Scientist: The target is a bacterial TIGR04076 family protein: MEEKKQTFGALRRRLRMKFCRLRATVVKKEGFCYHHYEVGNQFVFEDFTHPQKDFCLGAVHSMFPAMYALTFGAEFPFMENTRSLRTTCPDGKKVEFLIEVIDEQGNVLAKPRSAAPAGPNPKTMDIEIKECTGKCHYGYEIGDKIRVKGLKCPDGFCGAAYHMMFPTLFALNFGASYPFMENPDSLDTLTCPDGGHVVFKLTRVEEKDK

The starting design is a 77-residue minibinder: GLLTLEEFKEVARKALARFKREGADPDKVQILRDFVEEDPEDAYYFWKQIVFASGAGSRKRNRRVAEKFARWALREL

Predicted complex (target, then binder):
């Protein structure tokens, strides 16, 4: 009984580390904000899927790739705290937010960057069509492969599928991992928005020439 | 299709029974079965996070995610 409860607690803690809380802080305002945000305002998200009620939908849209990436372990080497990222609202960059990972007590879970500033190090990602249970109007078929380099749009890239993939592409580019995958550098459950008929596998490819 | 809590529990139970037949540690399988039965909302929460990380999907895909959750949780034990 006591050993089982301790085991449940340990398991819960290990799993929860991947779904930590996120905090957005307004760090800059240059113009009128319809929602009247001001520098110093803070908003807590219990996880990447739970924005606060009444929070600006445009801001959530622009933040989501950052929140997603931080959830899955991404690091941003150009930030003082590599476990944070700045994002701007889509309304002319009038409001800028700092996104941070926090613990249950509200303490920032920071990781300082190295002393040498890192330049861009874009990764290569492979996209594979793993399942196709209906006709894809864009023309994808099982076995099709697409290579994405440096977060640049490749030839023959479906914009609707891109919209669903981008948080994962962004996260993988910055070192995220998916611990529920056999290969944690990959995610093979992504679906297209057209009824989920197409399932993609995205894999961060390790380049041998550095 | 998001699975209901009861559907998730059934998929997880069946997956764990299969993993045991495939050679998984029977003591760990039992611990995870007990976790899903006794703390079902916690297990369901973690499964939902994986589902949402993957976008909207069919019930069939979401059942496969439940199996991925169960195998991941088993590895963490």
């Amino acid at each position: 009984m006591e050993e089982k409860k301790q085991t449940f607690g340990a398991l819960r803690r290990r799993l929860r580390m991947k779904f930590c809380r996120l905090r957005a802080t307004v760090v800059k305002k240059e113009g009128f904000c319809y929602h009247h945000y001001e520098v110093g305002n803070q908003f807590v998200f219990e996880d990447f899927t739970h924005p606060q009620k009444d929070f600006c939908l445009g801001a959530v849209h622009s933040m989501f790739p950052a929140m997603y990436a931080l959830t899955f372990g991404a690091e941003f080497p150009f930030m003082e705290n590599t476990r944070s990222l700045r994002t701007t609202c889509p309304d002319g960059k009038k409001v800028e937010f700092l996104i941070e990972v926090i613990d249950e007590q509200g303490n920032v879970l920071a990781k300082p960057r190295s002393a040498a500033p890192a330049g861009p190090n874009p990764k290569t990602m492979d996209i594979e069509i793993k399942e196709c249970t209906g006709k894809c109007h864009y023309g994808y078929e099982i076995g099709d492969k697409i290579r994405v380099k440096g977060l640049k749009c490749p030839d023959g890239f479906c914009g609707a599928a891109y919209h669903m993939m981008f948080p994962t592409l962004f996260a993988l580019n910055f070192g995220a991992s998916y611990p529920f995958m056999e290969n944690p550098d990959s995610l093979d459950t992504l679906t297209c928005p057209d009824g989920g008929h197409v399932v993609f596998k995205l894999t961060r490819v390790e380049e041998k020439d550095k | 299709g998001l699975l209901t809590l009861e559907e998730f529990k059934e998929v997880a139970r069946k997956a764990l029974a299969r993993f045991k037949r495939e050679g998984a540690d029977p003591d760990k399988v039992q611990i995870l079965r007990d976790f899903v039965e006794e703390d079902p909302e916690d297990a369901y929460y973690f499964w939902k996070q994986i589902v949402f990380a993957s976008g909207a999907g069919s019930r069939k895909r979401n059942r496969r995610v439940a199996e991925k959750f169960a195998r991941w949780a088993l590895r963490e034990l």

What does the site look like?

Colleague: Binder helices 2 to 4 meet a target helix bearing hydrophobic Phe8, Leu11 and Leu15 and positively charged Lys4 and Arg12. They also reach target loops around Asp47, Phe180 and Thr189. All structures and changes in binding here are predictions, not measurements.

Scientist: What comes of the first trial, asparagine in place of the binder's Phe52?

Colleague: The predicted effect is positive, and this becomes the current lead. Both side chains rest against target Thr49 from helix 3, so a small polar group can keep that contact. The contacts don't clearly explain the gain.

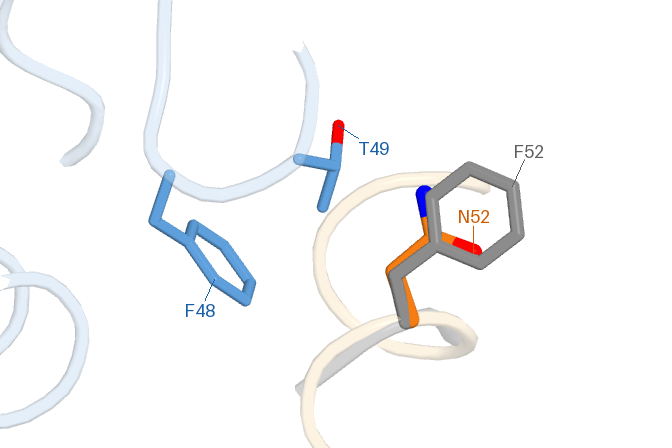
Asparagine (orange) in place of binder Phe52 (gray), with target Phe48 and Thr49 (blue). In every panel, a dashed line is a polar contact in that particular model; the text counts only contacts that most of the models share.

Scientist: And phenylalanine in place of Ile50?

Colleague: That is a large predicted loss. Ile50, in helix 3, sits against target Phe180, whereas the mutant cannot be placed reliably on the target. The ring may be too bulky for the space isoleucine fills.

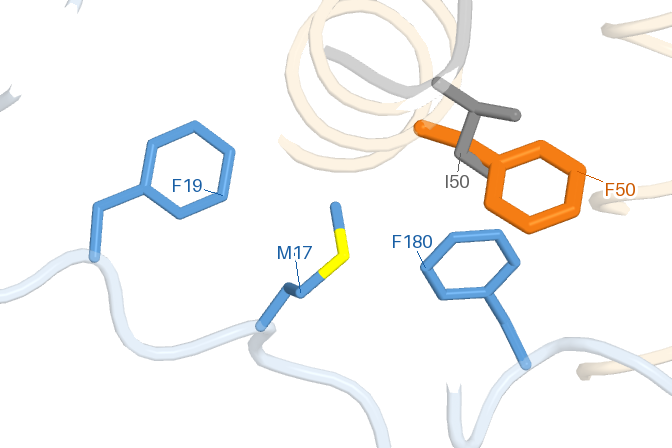
Phenylalanine in place of Ile50, with target Met17, Phe19 and Phe180.

Scientist: What about arginine in place of Lys68, in helix 4?

Colleague: It underperforms in silico. Lysine forms a salt bridge with target Asp188 and lies against Phe180, Met181 and Thr189. Arginine keeps only the bridge and the Met181 contact, suggesting that fit matters here beyond charge.

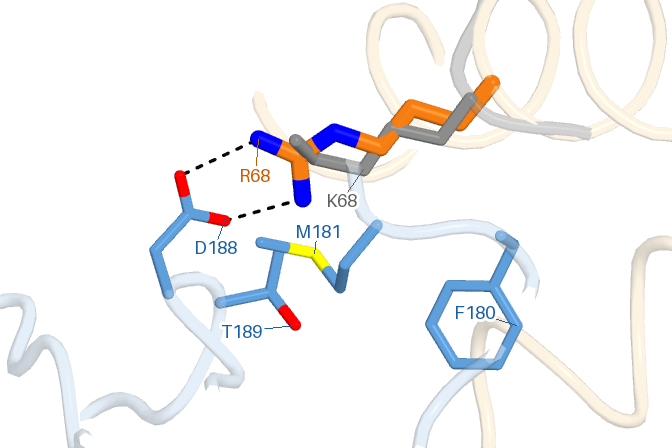
Arginine in place of Lys68, with target Phe180, Met181, Asp188 and Thr189.

Scientist: Glutamate in place of Asp39, with valine in place of Arg61?

Colleague: This is a better predicted binder, and both mutations join the current lead. The longer Glu39, in a loop, keeps the salt bridge to target Arg12 and also reaches Phe8. Val61, in helix 4, gives up a hydrogen bond to the backbone of target Thr189 but still touches that residue. Either mutation could be responsible.

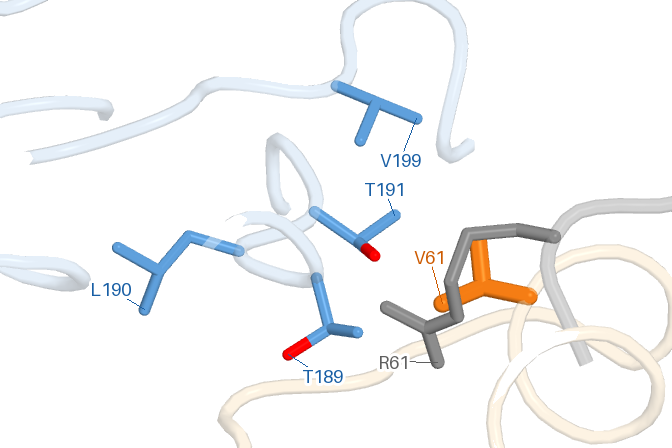
Valine in place of Arg61, with target Thr189, Leu190, Thr191 and Val199.

Scientist: How about methionine in place of Gln49 and tyrosine in place of Val65?

Colleague: The predicted effect is negative. In helix 3, Met49 keeps target Phe19 and trades Met17 for Asp47 and Phe48. In helix 4, Tyr65 adds hydrogen bonds to target Asp188 and Thr189. However, binder Ser54 and Gly55 lose backbone hydrogen bonds to that same loop, which may outweigh the additions.

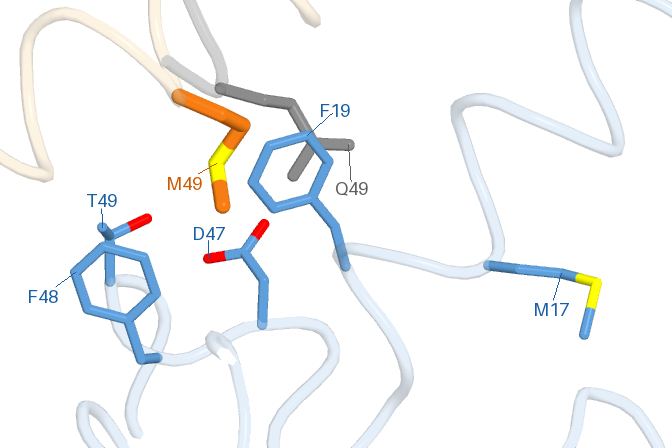
Methionine in place of Gln49, with target Met17, Phe19, Asp47 and Phe48.

Scientist: What does glutamine in place of Gly55 do?

Colleague: Predicted binding is about the same, so the current lead stands. This loop position exchanges a backbone hydrogen bond with target Thr191 for a hydrogen bond to Thr168, plausibly an even trade.

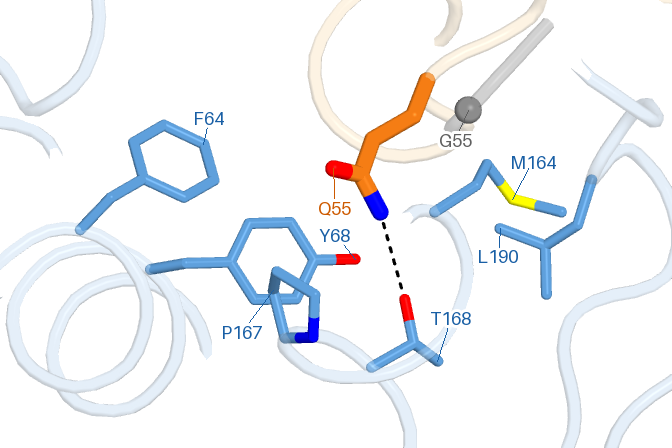
Glutamine in place of Gly55, with target Met164, Pro167, Thr168 and Leu190.

Scientist: Take alanine in place of Ser54, glutamate in place of Val61 and lysine in place of Glu76.

Colleague: Together they make a poorer predicted binder. Ala54 keeps its backbone bond to target Thr189 and adds Phe180, while Lys76 preserves the contacts with target Arg14 and Leu15. Glu61 shifts from target Thr189 to Val199 and lies near Glu131. Repulsion between the two acids is a possible cause, though it isn't isolated.

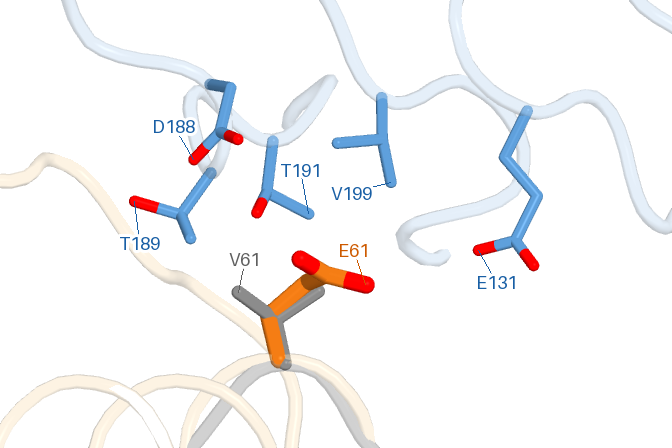
Glutamate in place of Val61, with target Glu131, Thr189 and Val199.

Scientist: And glutamine in place of Glu38, in helix 2?

Colleague: It brings a predicted loss. Glutamine still leans on target Phe8, but the salt bridge to Lys4 is gone. The two side chains are similar in size, which points to the missing charge.

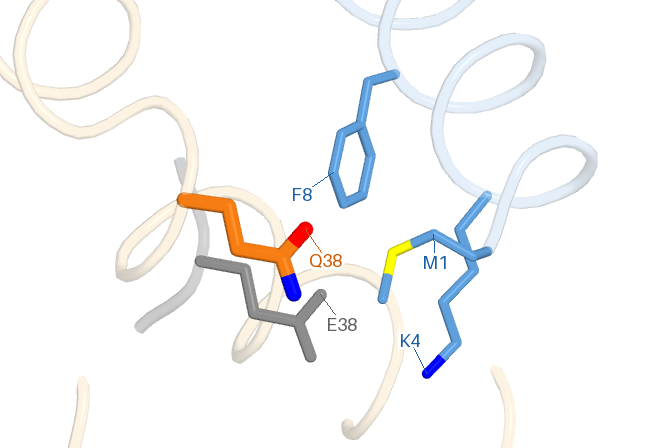
Glutamine in place of Glu38, with target Met1, Lys4 and Phe8.

Scientist: Isoleucine in place of Lys68, plus phenylalanine in place of Trp72?

Colleague: The pair comes out level in silico and isn't carried forward. Ile68 touches target Phe180, giving up Met181, Thr189 and the Asp188 salt bridge. A helical turn away, the smaller ring keeps target Leu15, Pro179 and Phe180 and adds Lys18. Hydrophobic contact may compensate for the lost charge pair.

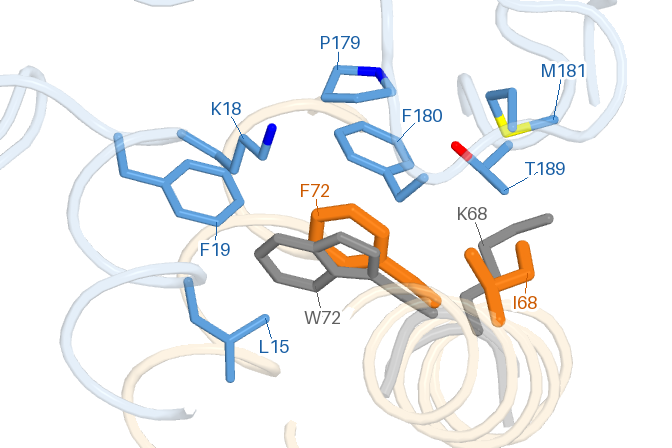
Phenylalanine in place of Trp72 and isoleucine in place of Lys68, with target Leu15, Lys18, Pro179, Phe180 and Met181.

Scientist: What of valine in place of Ala56 and phenylalanine in place of Leu77?

Colleague: The predicted effect is strongly negative. Loop position 56 only grazes the target either way, while Phe77, at the binder's end, keeps target Leu11 and adds Thr7. Backbone bonds to target Thr189 and Thr191 disappear, but they also do in the previous, neutral trial, so the contacts don't explain so large a drop.

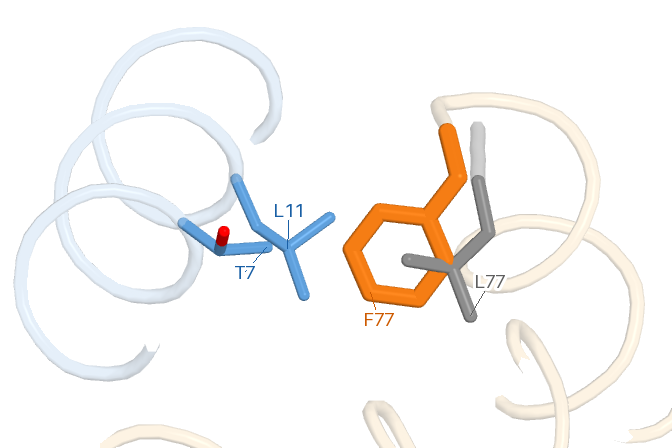
Phenylalanine in place of Leu77, with target Thr7 and Leu11.

Scientist: How about lysine in place of Gln49, glutamine in place of Gly55 and isoleucine in place of Lys68?

Colleague: This combination outperforms in silico and becomes the current lead. Lys49 loses target Met17 but stays against Phe19 and forms a salt bridge with Asp47. Gln55 retains the backbone bond to target Thr191 and adds Met164 and Leu190. Ile68 forgoes the bridge to target Asp188 and nestles against hydrophobic Phe180 and Met181. The latter two mutations appear in neutral trials, so Lys49 is a tempting explanation, but the three may depend on one another.

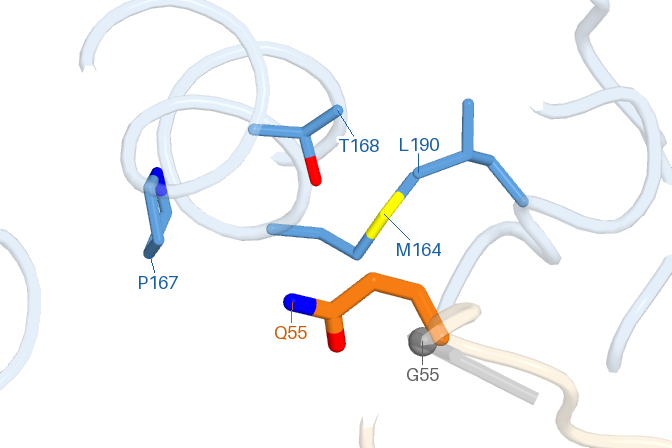
Glutamine in place of Gly55, with target Met164, Pro167, Thr168 and Leu190.

Scientist: Tyrosine in place of Ser54, threonine in place of Val61 and glutamine in place of Glu76?

Colleague: The result is a predicted loss. Tyr54 spreads over target Phe180 and Leu187 through Leu190, bonding to the Asp188 backbone instead of Thr189. Thr61 swaps contact with target Thr189 and Val199 for a hydrogen bond to Thr191, and Gln76 leans on target Arg14 instead of Leu15. Binder Lys49 also loses its salt bridge, so the new contacts may come at the expense of better ones.

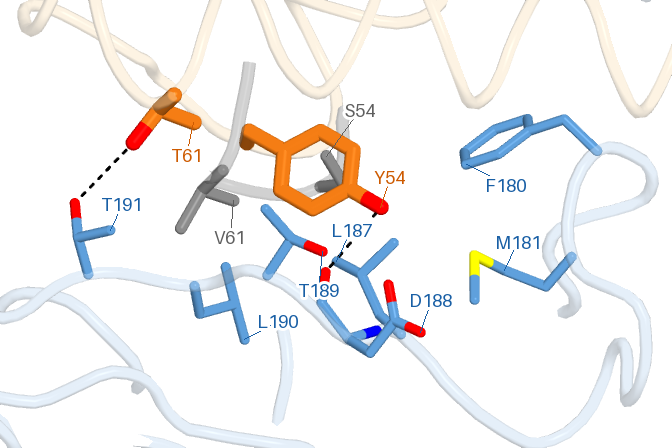
Tyrosine in place of Ser54 and threonine in place of Val61, with target Phe180 and Leu187 through Thr191.

Scientist: What does phenylalanine in place of Trp72 do alone?

Colleague: It leaves predicted binding essentially unchanged, and tryptophan stays. Both rings touch target Leu15, Lys18 and Phe180, with phenylalanine exchanging Phe19 for Pro179. Either aromatic seems able to cover this patch.

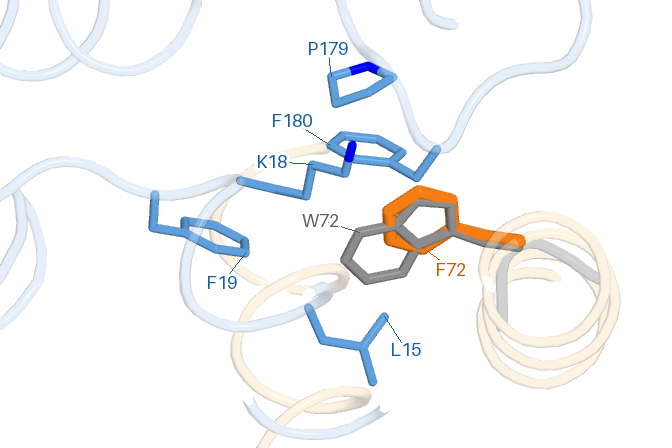
Phenylalanine in place of Trp72, with target Leu15, Lys18, Phe19, Pro179 and Phe180.

Scientist: And leucine in place of Ile68?

Colleague: That variant is a poorer predicted binder. Leucine only skims target Phe180 and Met181, where isoleucine makes firm contact. They are isomers, so the position of the branch probably matters.

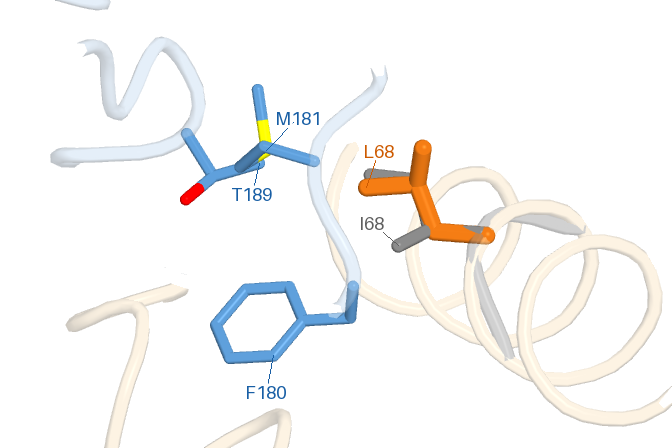
Leucine in place of Ile68, with target Phe180, Met181 and Thr189.

Scientist: Consider glutamine in place of Glu38, valine in place of Glu39 and tyrosine in place of Arg75.

Colleague: They underperform the current lead in silico. Positions 38 and 39 lose their salt bridges to target Lys4 and Arg12. In helix 4, Arg75 hydrogen-bonds to the backbone of target Pro179 and Phe180, while tyrosine finds no lasting partner. All three may contribute, but only Gln38 also shows a predicted loss alone.

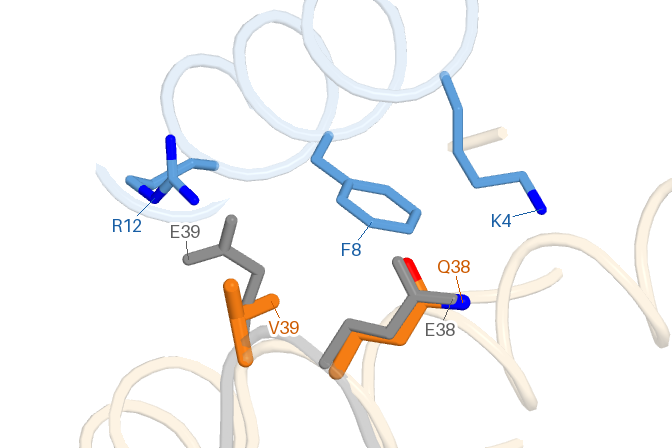
Glutamine in place of Glu38 and valine in place of Glu39, with target Lys4, Phe8 and Arg12.

Scientist: Isoleucine in place of Val36, phenylalanine in place of Asn52 and valine in place of Ala70?

Colleague: The predicted effect is neutral, and none is kept. Positions 36 and 70 have no consistent target contact before or after. Phe52 keeps target Phe48 and Thr49 and adds Phe64. Asparagine's earlier advantage may depend on the surrounding sequence, or be offset here by the other mutations.

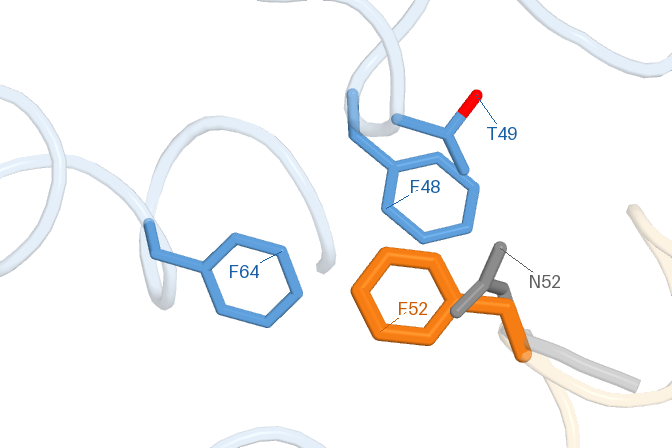
Phenylalanine in place of Asn52, with target Phe48, Thr49 and Phe64.

Scientist: What about tyrosine in place of Phe69, in helix 4?

Colleague: It gives a predicted loss. Tyrosine presses on target Leu15, which phenylalanine only brushes, but binder Phe46 loses its own contact with that leucine. The added hydroxyl may disturb the neighbouring packing.

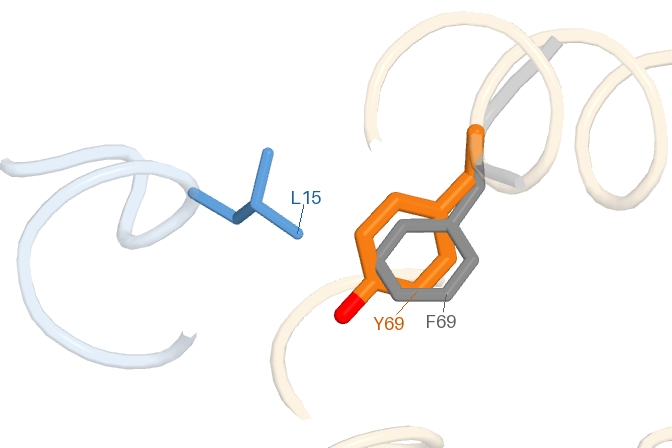
Tyrosine in place of Phe69, with target Leu15.

Scientist: Which design ranks highest overall?

Colleague: The current lead, a far better predicted binder than the start. It carries Glu39, Lys49, Asn52, Gln55, Val61 and Ile68: GLLTLEEFKEVARKALARFKREGADPDKVQILRDFVEEEPEDAYYFWKKIVNASQAGSRKVNRRVAEIFARWALREL

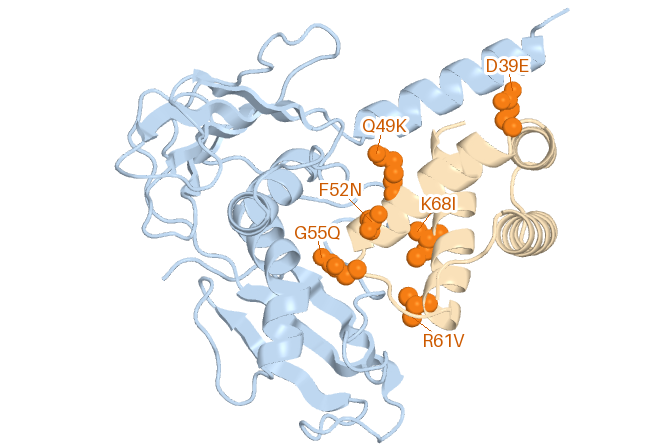
The final complex, with the target pale blue, the binder pale orange and side chains that differ from the start as orange spheres.

Scientist: So what does this target want from a binder?

Colleague: The predictions favor a hydrophobic centre with matched charges around it. Binder Phe35 and Phe46 cover the target helix, while Ile50, Ile68 and an aromatic at 72 gather around target Phe180. Acids at binder positions 34 and 38 pair with target Lys4, those at 39 and 42 with target Arg12, and binder Lys49 with target Asp47. Along the target's Thr189 to Thr191 loop, binder Ser54 and Gln55 supply backbone hydrogen bonds and Val61 a compact nonpolar contact.

They disfavor phenylalanine at binder position 50, arginine or leucine at 68, tyrosine at 69 and removing the charge at 38. With less certainty, since these come in combinations, they also argue against an acid at 61, tyrosine at 54 or 65, and enlarging 56 and 77 together.